# Editing a nanobody against a DUF6880 family protein

The target was a DUF6880 family protein from Novosphingobium clariflavum.

Target sequence: MARSNTLNTTNLAALGAERLAALLIELAQGDAAMKRRLRLELASQGGGGDVAAEVRKRLVAIARARGFVDWRKIRPLAQDLETQRAAIMAHVAPGAPSEAFDLLWRMLEMAPSIYERCDDSNGIVNGVLNEALLNLGEVAVPSGFSADLSTPTEESPEVPV

Starting nanobody, numbered sequentially along the chain: QVKLQQSGGGLVQPGGSLRLSCAASESISSSYHAGWYRQAPGNQRELVATINSKGRTEYADSVKGRFTISRDNAKNTVYLQMNNLEPGDTAVYYCNLYVILNLRGDVDYWGQGTQVTVSS

All structures and binding outcomes here were predicted by a model, not measured.

## 1. Variant H33N/I100Q/R104W

With H33N/I100Q/R104W, computed binding went down relative to the starting design, which remained the current lead. The binder's His33, in CDR1, had rested against target Trp71 and Asn122 and hydrogen-bonded to the latter. In CDR3, Ile100 had packed against target Arg75, Asn122 and Ile124, while the backbone of Arg104 bonded to Arg75.

The model could not place the variant reliably, so its new contacts were unknown. Polar glutamine may have been a poor substitute for isoleucine beside target Ile124, but the three edits could not be separated.

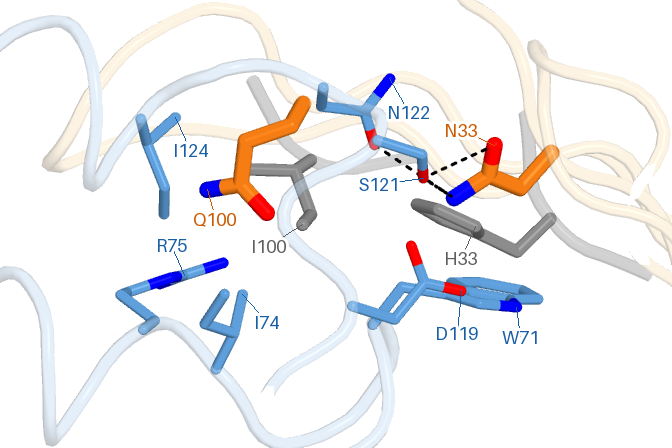
The I100Q and H33N edits near target Trp71, Arg75, Asn122 and Ile124, with old side chains in gray, new ones in orange and target residues in blue. In every panel, a dashed line is a polar contact in that particular model; the discussion ignores those that don't recur across predictions.

## 2. Variant A34M/G105R/D108E

The A34M/G105R/D108E variant was less likely to bind than the current lead, by the model, and had no dependable pose. The binder's Ala34 in CDR1 and Gly105 in CDR3 had only grazed target Trp71 and Arg75, respectively. Asp108, also in CDR3, had formed a salt bridge with target Arg72. Glutamate keeps that charge but reaches farther, and the other edits added bulk, so any of them could have disturbed the fit.

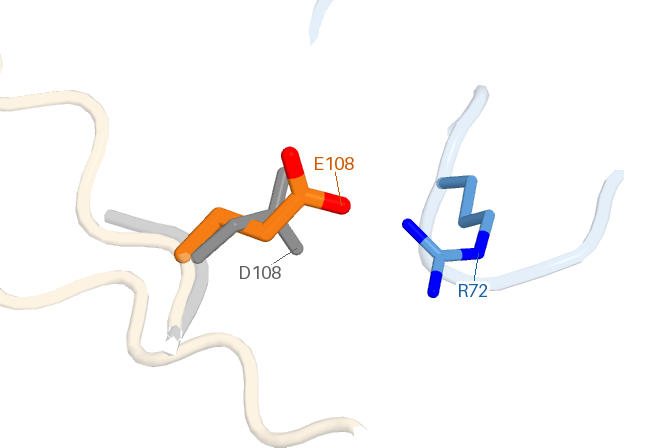
D108E beside target Arg72, with the variant laid onto the earlier design's pose.

## 3. Variant G105R

On its own, G105R was computed to be unfavorable. The binder's Gly105 had made only a glancing contact with target Arg75, and with arginine there the model found no convincing arrangement of the complex. A long, positive side chain may have crowded this part of CDR3 or been repelled by the target's arginines. This edit could also have accounted for the previous variant's decline.

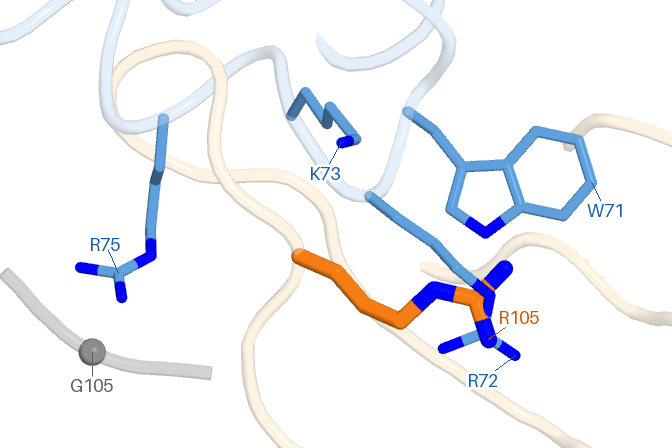
G105R near target Arg72, Lys73 and Arg75, overlaid on the earlier design's pose.

## 4. Variant H33F/R104N

Computed binding fell with H33F/R104N. Phenylalanine kept a ring at binder position 33, next to target Trp71, but could not supply histidine's hydrogen bond to Asn122. Asparagine shortened and neutralized binder residue 104, whose bond to target Arg75 had come from the backbone. The variant's placement was uncertain, and the old contacts did not explain the result.

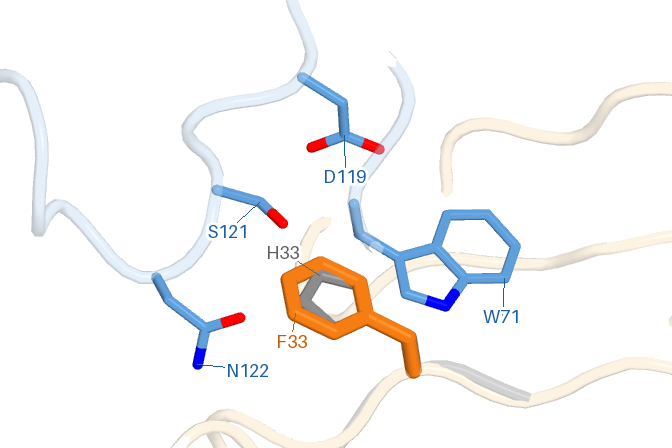
H33F near target Trp71, Asp119 and Asn122, superimposed on the earlier design's pose.

## 5. Variant A34G/Y98K/G105I

A34G/Y98K/G105I was computed to be unfavorable and gave no trustworthy complex. The binder's Tyr98, in CDR3, had lain against target Trp71 and Arg72, partners well suited to an aromatic ring. Lysine removed the ring and put a positive charge by the arginine, a plausible cost. However, the variant also trimmed binder Ala34 and put a branched side chain at Gly105, so the cause stayed open.

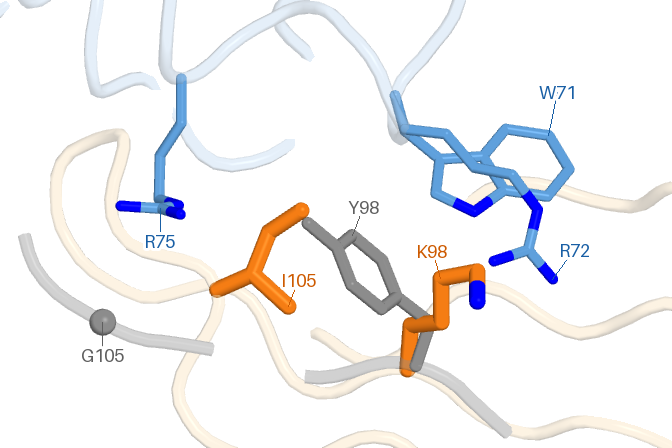
G105I and Y98K near target Trp71, Arg72 and Arg75, shown on the earlier design's pose.

## 6. Variant I51V/N96D/R104N

By the model, I51V/N96D/R104N made the nanobody less likely to bind. The binder's Ile51, in CDR2, had no consistent target contact, whereas Asn96 in CDR3 had hydrogen-bonded to target Arg72 and the Arg104 backbone to Arg75. Aspartate might have been expected to pair well with Arg72, but no reliable pose emerged to show whether it did. The contacts offered no clear explanation.

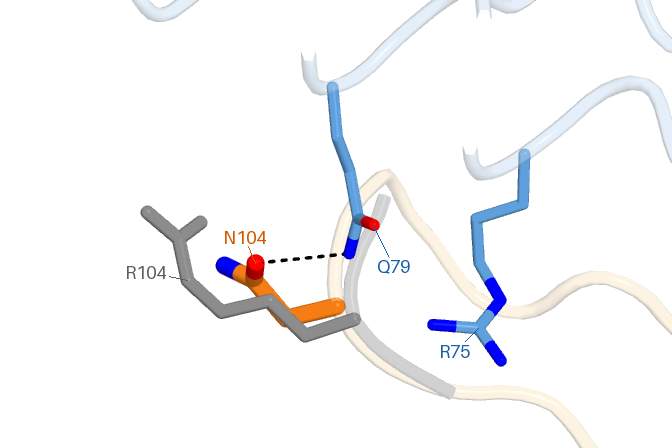
R104N beside target Arg75 and Gln79.

## 7. Variant T50V/N102Y

For T50V/N102Y, computed binding went down and the binding geometry was unresolved. The binder's Thr50, in CDR2, had leaned on target Trp71, and Asn102 in CDR3 had brushed Arg75. Valine resembles threonine in shape but lacks its hydroxyl, while tyrosine is much larger than asparagine. Either change might have unsettled the interface.

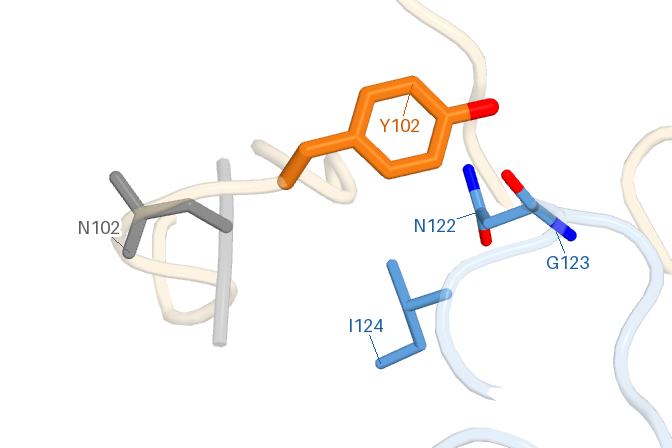
N102Y near target Asn122, Gly123 and Ile124, laid onto the earlier design's pose.

## 8. Variant H33G/K54R

H33G/K54R left the binder less likely to bind, according to the model, which could not settle on a pose. Glycine removed the entire side chain with which binder His33 had met target Trp71 and Asn122. In CDR2, Lys54 had touched target Ser121, and arginine preserved its charge. The lost ring seemed the likelier cause, although neither edit was tested alone.

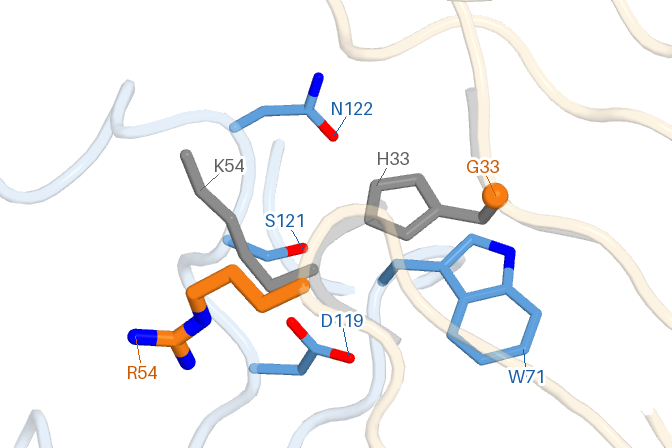
H33G and K54R near target Trp71, Ser121 and Asn122, overlaid on the earlier design's pose.

## 9. Variant T50Y/L103Y

The pair T50Y/L103Y was computed to be unfavorable. The binder's Leu103, in CDR3, had fitted against target Ala78, Glu82 and Val128, with its backbone bonded to Arg75 and Gln79. Thr50 had sat against target Trp71. Tyrosine may have been too large for either site, though the variant's pose was too uncertain to demonstrate a clash.

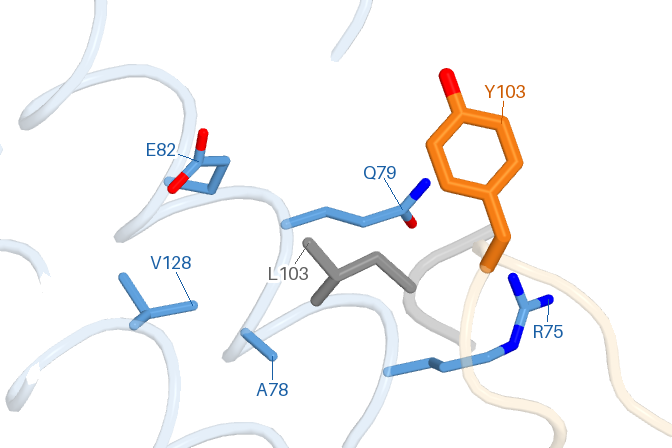
L103Y near target Ala78, Gln79, Glu82 and Val128, superimposed on the earlier design's pose.

## 10. Variant S31D/Y98R/G105K

Computed binding dropped with S31D/Y98R/G105K, and no credible pose was found. The binder's Ser31, in CDR1, had only skimmed target Asn122. The other edits replaced the Tyr98 ring beside target Trp71 and Arg72 and enlarged Gly105 beside Arg75. Both added positive charge near target arginines, so repulsion was a reasonable but unproven explanation.

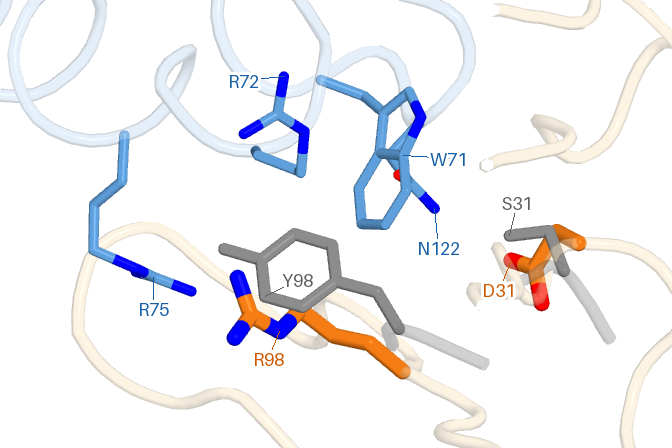
Y98R and S31D near target Trp71, Arg72, Arg75 and Asn122.

## 11. Variant S31W

The single edit S31W made binding less likely, by the model. Binder Ser31 had been in marginal contact with target Asn122, and the tryptophan variant could not be positioned with confidence. The large ring may have crowded this target loop or altered the shape of CDR1. A light contact does not necessarily mean there is room to fill.

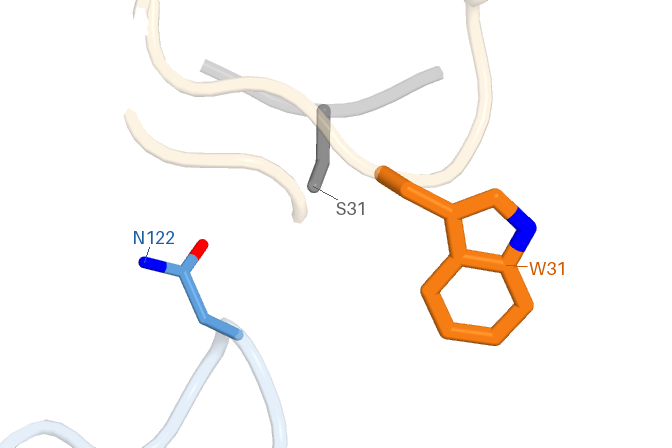
S31W beside target Asn122.

## 12. Variant L103I/R104Y/G105S

With L103I/R104Y/G105S, computed binding went up sharply, and this variant became the current lead. Like the leucine before it, binder Ile103 made backbone hydrogen bonds to target Arg75 and Gln79 and packed against Ala78 and Glu82. Its packing now included Gln79 but no longer Val128. Binder Tyr104 kept the backbone bond to Arg75 and also lay against Gln79, while Ser105 touched Arg75 as lightly as glycine had.

A better fit along this target helix may have helped, as may the removal of a positive charge near Arg75. Charge removal had not been enough in earlier variants, however, and no single edit could be credited.

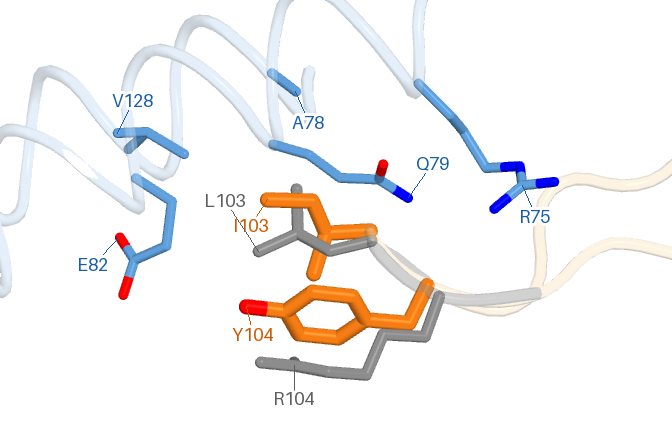
L103I and R104Y against target Arg75, Ala78, Gln79 and Glu82.

## 13. Variant H33F

Added to the current lead, H33F was computed to be favorable and was carried forward. The binder's His33 had contacted target Trp71 and hydrogen-bonded to Asn122. Phe33 gave up Asn122, stayed against Trp71 and reached Ile74 and Asp119. Elsewhere, binder Arg56 gained packing with target Phe68, Tyr98 with Arg72 and Ile100 with Ile74, while Lys54 lost Ser121.

A nonpolar ring beside Trp71 and Ile74 was apparently worth more here than the hydrogen bond. The same edit had been part of unfavorable variant 4, so its effect probably depended on the accompanying CDR3 residues.

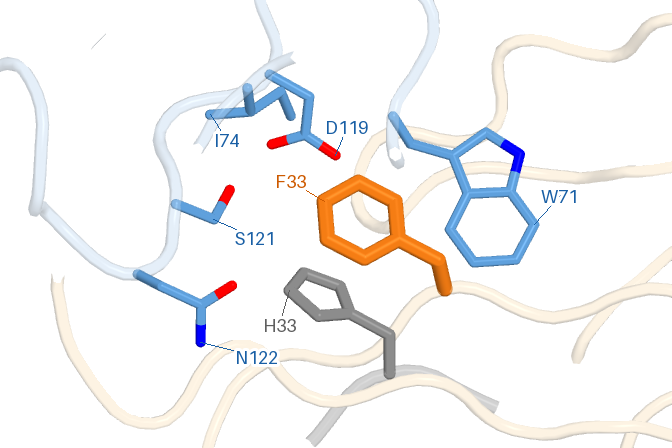
H33F among target Trp71, Ile74, Asp119 and Asn122.

## 14. Variant S30K/Y104N

S30K/Y104N made the nanobody more likely to bind, by the model, and the variant took over as the current lead. In CDR1, binder Ser30 had lacked a steady contact, whereas Lys30 reached target Asn122. Binder Ile100 lost its packing against that same residue. Asn104 only brushed target Arg75 and Gln79, without the backbone bond Tyr104 had made to Arg75.

The longer reach of lysine may have outweighed these losses, but the edits were not separated. Tyrosine at binder position 104 was evidently not essential.

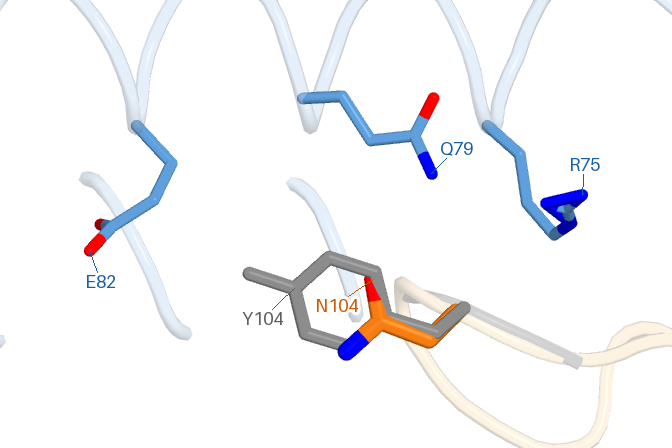
Y104N near target Arg75, Gln79 and Glu82.

## 15. Variant F33H/I103L

Computed binding went down steeply with F33H/I103L, which restored two starting residues, and the current lead was kept. Binder His33 regained its hydrogen bond to target Asn122 but lost phenylalanine's packing against Ile74 and Asp119. Leu103 added contact with target Val128 and a backbone bond to Arg75. Binder Ser53 exchanged its hydrogen bonds to target Asp119 for one to the Ser121 backbone. Lys30 left target Asn122, while Ile100 returned to it and Lys54 touched Ser121.

The recovered contacts did not compensate. Variant 13 suggested that losing Phe33 contributed, but the share due to Leu103 remained unknown.

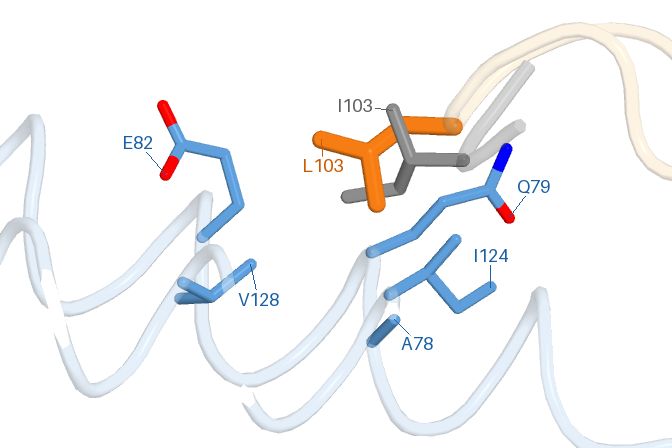
I103L against target Ala78, Gln79, Glu82 and Val128.

## The resulting design

The best design was variant 14, carrying S30K/H33F/L103I/R104N/G105S. It was far more likely to bind than the starting nanobody, by the model, and its interface was predicted with confidence.

Final sequence: QVKLQQSGGGLVQPGGSLRLSCAASESISKSYFAGWYRQAPGNQRELVATINSKGRTEYADSVKGRFTISRDNAKNTVYLQMNNLEPGDTAVYYCNLYVILNINSDVDYWGQGTQVTVSS

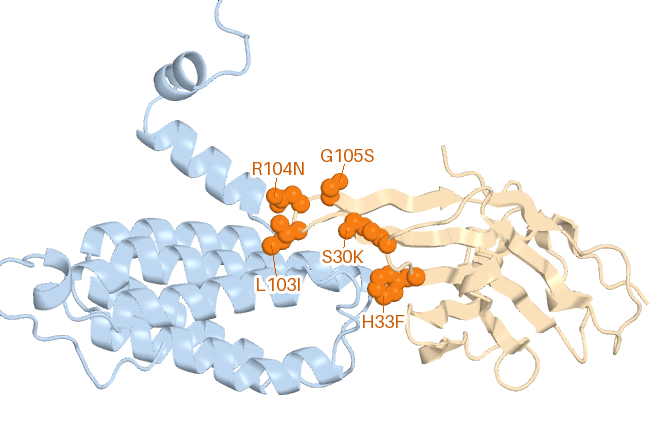
The whole final complex, with the target in pale blue, the binder in pale orange and side chains that differ from the start as orange spheres.

## What this target wants from a binder

The predictions favored nonpolar packing around target Trp71 and Ile74. Binder Phe33 met both and was the only gain traced to a single edit. Thr50 and the aromatic Tyr98 also lay against Trp71, and aliphatic Ile100 covered Ile74, Arg75 and Ile124. Along the same target helix, binder Ile103 fitted against Ala78, Gln79 and Glu82.

The target's arginines were met by acidic or polar partners, retained from the start: binder Asp108 and Asn96 for Arg72, and Asp106 for Arg75. At the target loop containing Asp119, Ser121 and Asn122, the small binder residues Ser31 and Ser53 supplied hydrogen bonds, with Lys30, Asn52 and Lys54 packed alongside.

The predictions favored keeping binder positions 31 and 105 small, since Trp31 and Arg105 were each unfavorable alone. Replacing Tyr98 with a positive residue, or putting tyrosine at 50 and 103, also looked best avoided, though those edits were tested only in combination.